The binder in this walk-through covered a mostly helical face of its target, ribonuclease P protein component 3 from an unclassified Candidatus Bathyarchaeota. The middle of that face was oily, built from leucine, isoleucine and alanine side chains on neighboring helices. Charged residues of both signs ringed it, and short loops closed off its edges. The binder was a minibinder of 64 residues that laid two helices across this surface. Every structure here, and the direction of every change in binding, came from computation; none of it was checked by measurement.

The target sequence was: MRKYIDLHFRPSTPDKVKEMLTLASELGYGQVASTIQATGVDSRITIAARLDLEAKRSRELLDALNKSRRRFDIIAVKCLTKEVARQAAKDDRVDILKFPDDPTLRKHNWLDHHEAELVEGTERAYEVDACDLIANSPTHLAKVINQIKRDLAVAAKHDINIILSSGASTPLAMREPRALTALASLLDIEEDCATDMISTIPEAILRRNRAKLEEEL
The starting binder was: MDKEARESIVKLFRKMFEALEEGTEKGQREAEFLYRGAVIFAEMAGMTEEEIEELKKETEEEMQ

In the starting model, helix 2 of the binder did most of the oily work. F33 packed against the target's T181, A182, A184, S185, E190, E191 and A194, I40 sat on L183, F41 reached L141, I145 and L186, and M44 covered L133, I134 and L141. R36 formed a salt bridge with the target's E176 and lay over R178 and A182, despite sharing R178's charge. Helix 1 added K11 and K15, both in salt bridges with the target's D188, and L12, which rested on S185.

Trial 1 made the mutations L12T + F33L + G37V + I40Y. L12, F33 and I40 had the contacts just described, while G37, on helix 2, only grazed the target's A182, S185 and L186. The L12T + F33L + G37V + I40Y variant was predicted to be a weaker binder than the running best, so the start was kept. The model gave no trustworthy pose, so the new contacts are unknown. One plausible reason is that leucine at 33 lacked the flat aromatic ring of phenylalanine.

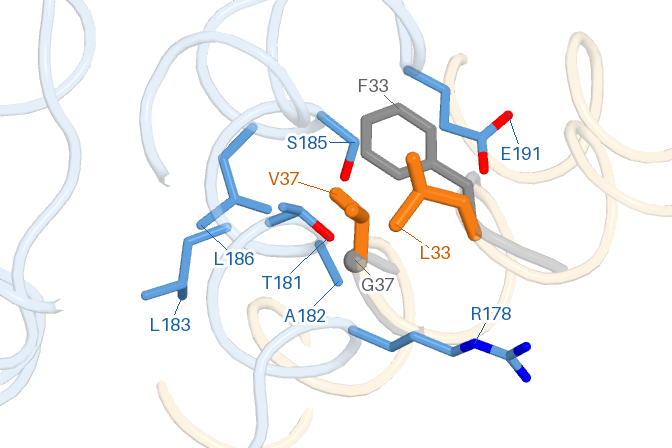
Binder mutations F33L and G37V near the target's T181, A182, S185 and L186, with the old side chains in gray, the new ones in orange and the target's residues in blue. Here and below, any dashes link polar atoms that lie close in one sampled model; some don't hold up in repeat predictions, and the text doesn't count them.

Trial 2 combined E4D + E32V + F33L + A45G. E4 on helix 1 lightly touched the target's A142, E32 brushed R178, F33 filled its usual broad patch, and A45 skimmed P138. The interaction made by this variant was predicted to lose a great deal of strength against the running best, which stayed in place. No reliable pose came back. E32V may have hurt by removing a negative charge that sat near the positive R178, though four changes came together.

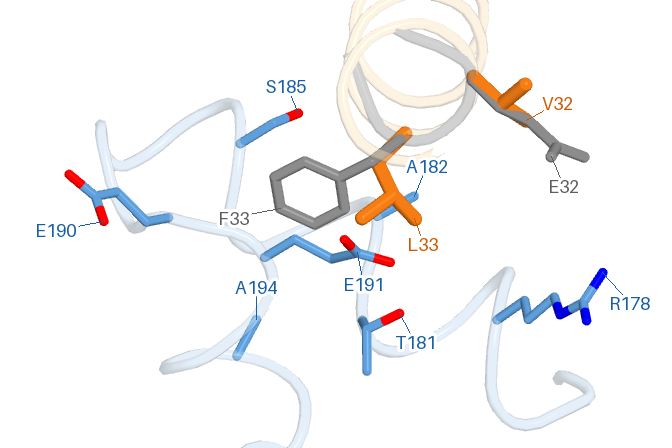
Binder mutations F33L and E32V near the target's R178, T181, A182 and E191.

Trial 3 tested K15E + R29D + E30Y + F33I. K15 held its salt bridge to the target's D188, R29 and E30 both lay loosely beside E191, and F33 packed as before. The way I see it, K15E + R29D + E30Y + F33I was a predicted loss for binding, and the starting design remained the running best. The pose was again too uncertain to read. Two of the mutations put new acids where the target already had acids, D188 and E191, so repulsion is a likely contributor.

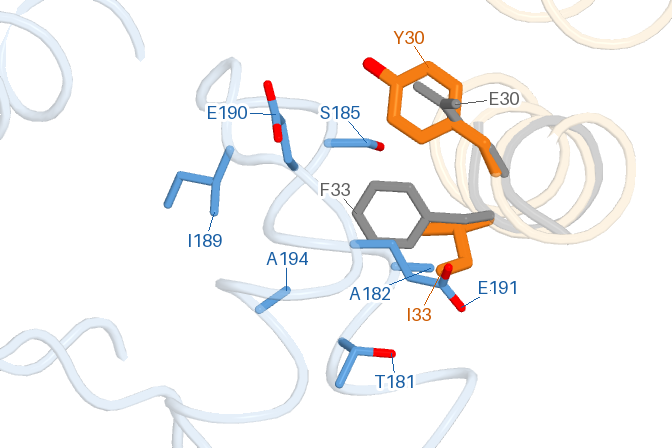
Binder mutations F33I and E30Y near the target's T181, A182, E190 and E191.

Trial 4 brought in E4K + F33V + I40L + F41M. E4 had its slight contact with the target's A142, F33 its broad patch, I40 its place on L183, and F41 its pocket of L141, I145 and L186. This variant was predicted to be a far weaker binder than the running best, and nothing was carried forward. Without a dependable pose, only the chemistry can be discussed: valine is much smaller than phenylalanine, and probably left part of the patch under position 33 uncovered.

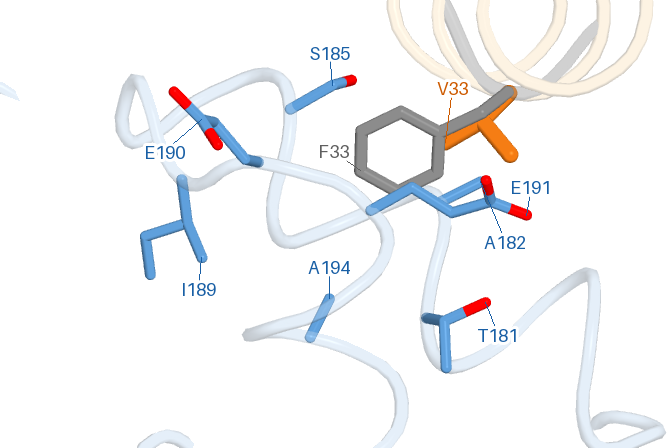
Binder mutation F33V near the target's T181, A182, S185 and E191.

Trial 5 made K15R + F33Y + F41R. K15 was paired with the target's D188, F33 covered its patch, and F41 sat among L141, I145 and L186. The interaction made by this variant was predicted to lose much of its strength against the running best, which did not change. The model could not settle on a pose. F41R is the easiest to suspect, because it pushed a positive charge toward three oily residues; K15R at least kept its charge.

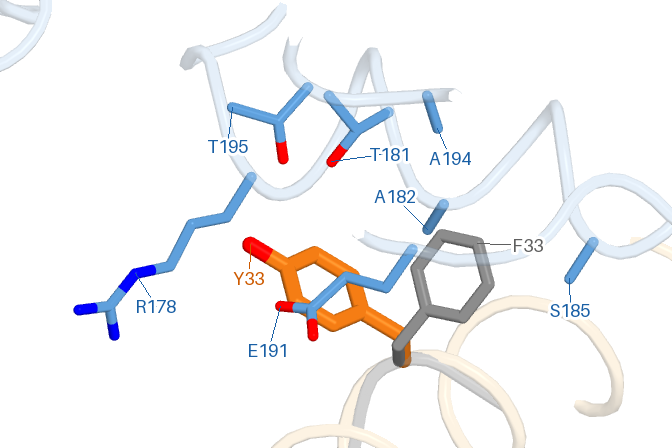
Binder mutation F33Y near the target's T181, A182, S185 and A194.

Trial 6 joined R29I + E30P + F33V + F41M. R29 and E30 each made slight contact with the target's E191, and F33 and F41 had the oily contacts already described. The way I see it, R29I + E30P + F33V + F41M was a large predicted loss for binding, and the start was retained. The new contacts could not be read with confidence. Proline fits poorly inside a helix, so E30P may have disturbed the very helix that carried most of the interface.

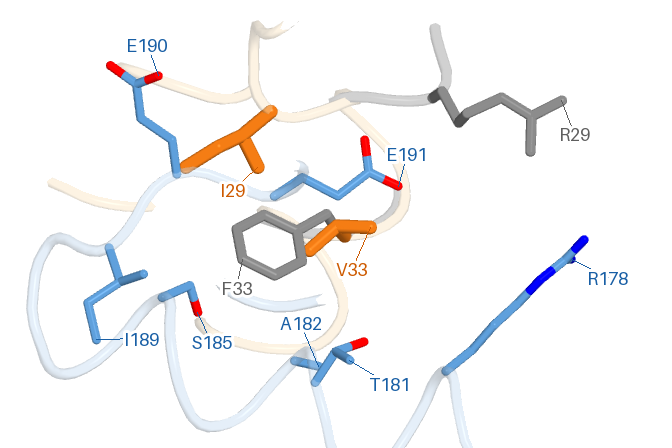
Binder mutations F33V and R29I near the target's R178, T181, E190 and E191.

Trial 7 was smaller: I40L + M44S. I40 packed on the target's L183, and M44 on L133, I134 and L141. The I40L + M44S variant was predicted to be about as strong a binder as the running best, and the start was kept. Here the model was readable. L40 touched A179 as well as L183, while S44 kept only I134. The added contact at one position may have offset the loss at the other.

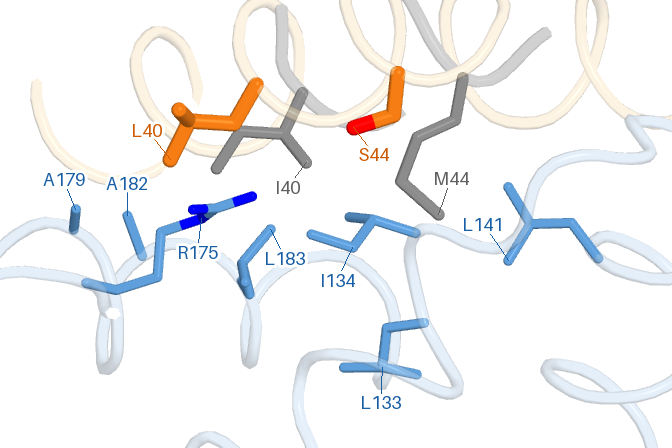
Binder mutations M44S and I40L near the target's I134, L141, A179 and L183.

Trial 8 made K11R + R36P. K11 bridged to the target's D188, and R36 bridged to E176 while lying over R178 and A182. The interaction made by this variant was predicted to lose strength against the running best, so the start stood. No pose could be trusted. K11R preserved the positive charge, whereas R36P removed one and placed a proline within helix 2, which makes R36P the likelier problem.

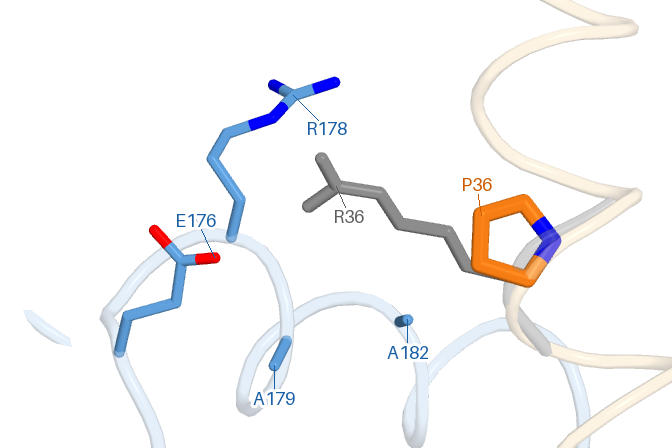
Binder mutation R36P near the target's E176, R178, A179 and A182.

Trial 9 tried K11D + R36D + F41R. The old K11 and R36 made the salt bridges to the target's D188 and E176, and F41 lay in its oily pocket. The way I see it, K11D + R36D + F41R was a predicted loss for binding, and the running best was unchanged. The pose was again unclear. R36D would have set an acid against the target's E176, swapping an attraction for a repulsion, though the trial does not isolate it.

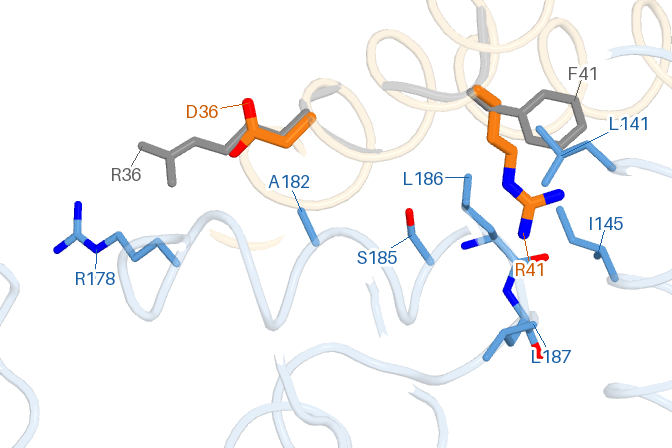
Binder mutations R36D and F41R near the target's L141, I145, R178 and L186.

Trial 10 paired S8E + F41L. S8, on helix 1, had no steady contact with the target, and F41 packed on L141, I145 and L186. The S8E + F41L variant was predicted to be a stronger binder than the running best, and both mutations were carried forward. E8 formed a salt bridge with the target's K149, L41 kept L141 and L186 but gave up I145, and the side chain of E30 gained an H-bond to the backbone of E191. The new pairing of opposite charges probably helped, but the two mutations were not tested apart.

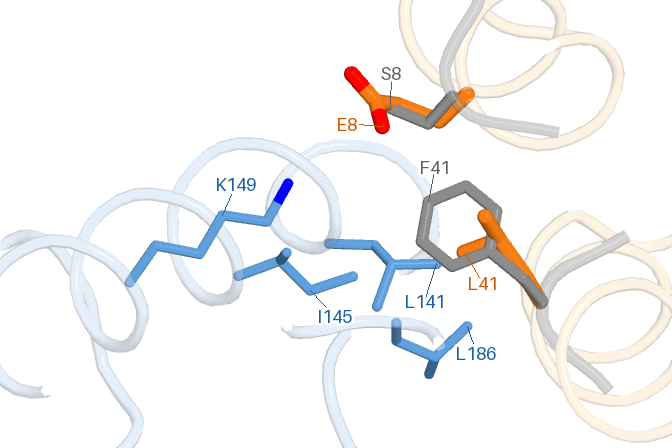
Binder mutations F41L and S8E near the target's L141, I145, K149 and L186.

Trial 11 added G37R + L41I to the new running best. G37 still lay lightly against the target's A182, S185 and L186, and L41 packed on L141 and L186. The interaction made by this variant was predicted to lose a large share of its strength, and both mutations were dropped. The contacts could not be determined. Arginine is far bulkier than glycine, and there may have been no room for it so close to the target.

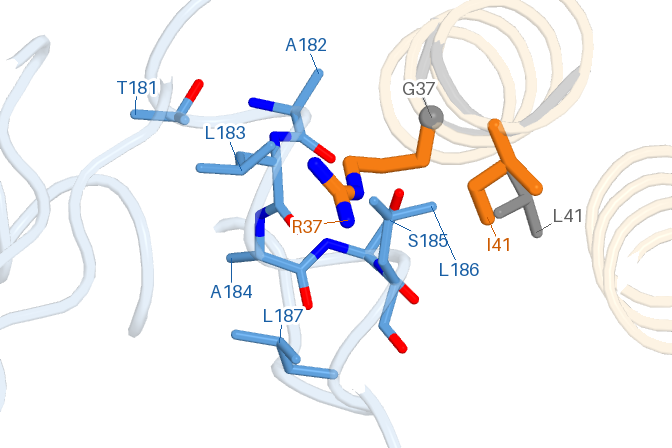
Binder mutations G37R and L41I near the target's A182, S185, L186 and L187.

Trial 12 made K11D + E21A + E32D + F33Y. In this running best K11 sat near the target's K149, two like charges together; E21 touched nothing steadily; E32 grazed R178; and F33 covered its patch, which now included I189. The way I see it, K11D + E21A + E32D + F33Y was a predicted gain for binding, and all four were kept. D32 formed a salt bridge with R178, and the side chain of Y33 made H-bonds to the backbone of S185 and I189. D11 and A21 made no steady contact, and E30 lost its H-bond. The new salt bridge may account for some of the gain.

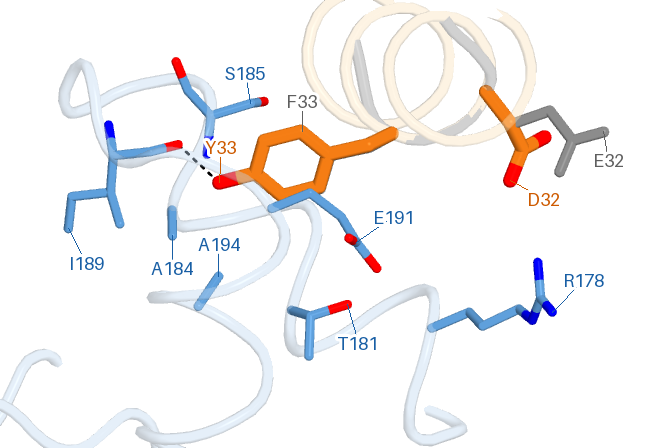
Binder mutations F33Y and E32D near the target's R178, S185, I189 and E191.

Trial 13 made E4D + Y33F + I40V. E4 barely met the target's A142, Y33 had its packing and its two H-bonds, and I40 lay on A182 and L183. This variant was predicted to be a stronger binder than the running best, and it took over that role. The binder shifted on the surface. The side chain of D4 made an H-bond to the backbone of L141, and that of D2 did the same with T139, while D2 also packed on P138. F33 kept a smaller patch, V40 touched A179 and L183, and E8 now packed on L141. The salt bridges from E8 to K149 and R36 to E176 were lost. The new polar contacts near the start of helix 1 may have paid for those losses.

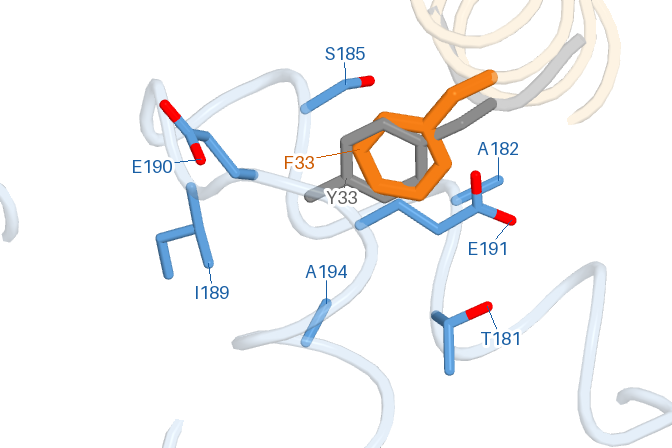
Binder mutation Y33F near the target's T181, S185, I189 and E191.

Trial 14 combined D4N + F33H + V40F. D4 held its H-bond at L141, F33 packed on the target's T181, A182, S185, E190 and E191, and V40 sat on A179 and L183. The interaction made by this variant was predicted to lose strength against the running best, so none of it was kept. The pose shifted again. N4 had no steady contact and D2 lost both of its own. H33 made an H-bond to the backbone of I189 but no longer touched T181 or A182, and F40 moved onto I134, L183 and L186. Salt bridges from E8 to K149 and R29 to E191 appeared, yet apparently did not make up for what was lost around D4.

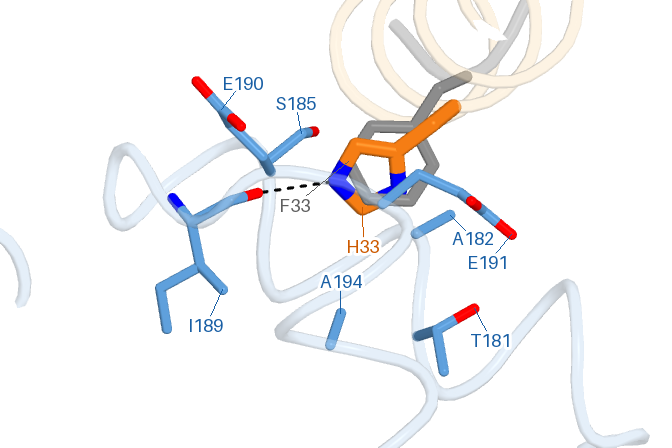
Binder mutation F33H near the target's T181, A182, I189 and E190.

Trial 15 made D4E + D32E. D4 had its H-bond to the backbone of the target's L141, and D32 its salt bridge with R178. The way I see it, D4E + D32E was a large predicted loss for binding, and both aspartates stayed. No pose could be relied on. Glutamate carries the same charge on a longer side chain, so the result hints that length mattered at one or both positions, without showing which.

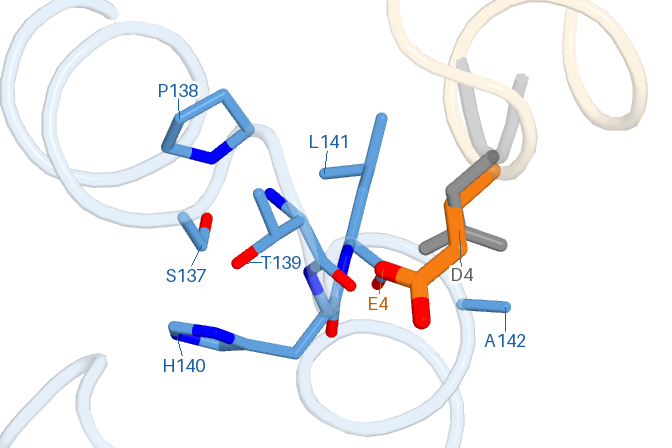
Binder mutation D4E near the target's P138, T139, L141 and A142.

Trial 16 tested D4E + F33Y + V40E + L41R. D4 and F33 had the contacts just given, V40 lay on the target's A179 and L183, and L41 on I134 and L186. This variant was predicted to be a far weaker binder than the running best, which was left as it was. The new contacts were unreadable. V40E and L41R both put charge against oily residues, a poor match in polarity and a likely reason for the loss.

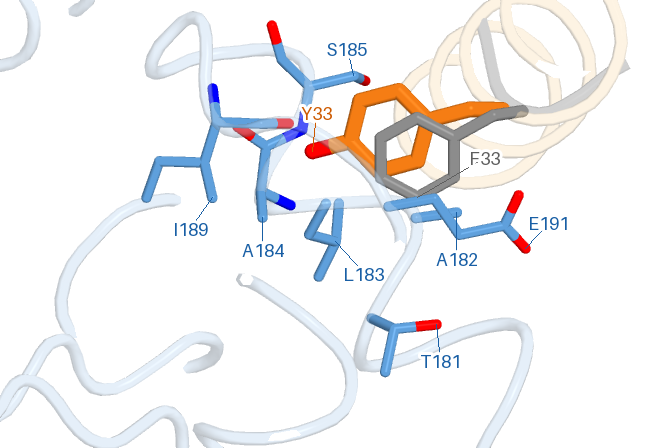
Binder mutation F33Y near the target's T181, A182, S185 and I189.

Trial 17 made E30K + M44Q. E30 now had no steady contact, and M44 packed on the target's I134, R175 and L183. The interaction made by this variant was predicted to gain strength over the running best, and both mutations were adopted. Q44 packed on I134 and A135 and made an H-bond to R175, while V40 also came to rest on R175. D2 lost its H-bond to T139, and E8 its touch on A142. K30 still met nothing steadily, so the contacts say nothing about its share; the polar end of Q44 probably suited R175 better than methionine had.

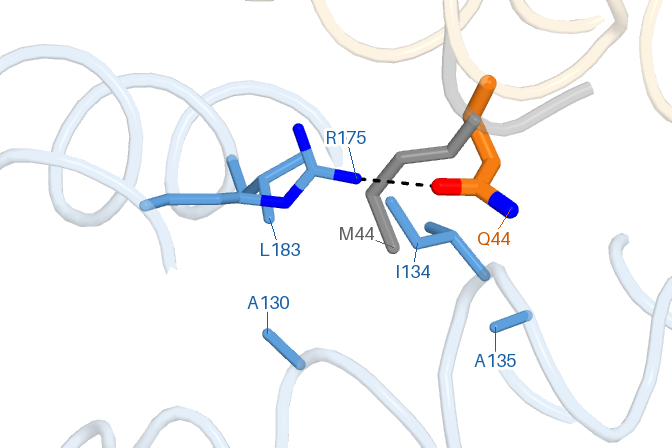
Binder mutation M44Q near the target's I134, A135, R175 and L183.

The trial 17 design was the overall best, predicted to bind far more strongly than the start: MDKDAREEIVDLFRKMFEALAEGTEKGQRKADFLYRGAVVLAEQAGMTEEEIEELKKETEEEMQ

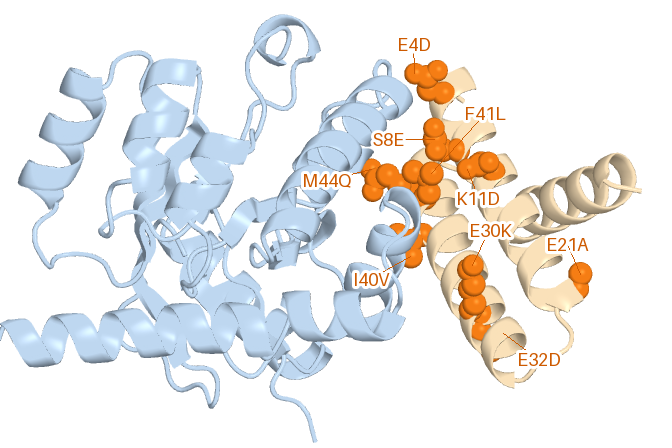
The whole final complex, with the target in pale blue, the binder in pale orange, and the side chains that differ from the start as orange spheres.

Taken together, the predictions favor a binder whose second helix offers this target a firm oily face. Position 33 wants a large aromatic: phenylalanine ended there, tyrosine appeared in one gain and two large losses, and leucine, isoleucine, valine and histidine appeared only in losses. Position 41 favors leucine over the target's I134, L141 and L186; methionine, isoleucine and arginine there all came with losses. Position 40 favors a modest oily side chain such as valine, while leucine gave mixed results, and tyrosine, phenylalanine and glutamate came only with losses. Position 44 can be polar, with glutamine meeting both I134 and R175.

Around that core, charge should match charge. The predictions favor lysine at 15 facing the target's D188, arginine at 36 within reach of its acids, and aspartate at 32 facing R178. Aspartate at 4 suits the backbone at L141, though it also appeared in one poor combination. Glutamate at 8 entered with a gain, but its role changed from pairing with K149 to packing on L141 and I145. Position 11 gave no clear lesson, since aspartate there went both ways. What to avoid is charge on the oily face, acids set against the target's acids, proline within helix 2, and bulk at G37. Most of these mutations were tried in company, so each lesson is a lean rather than a proof.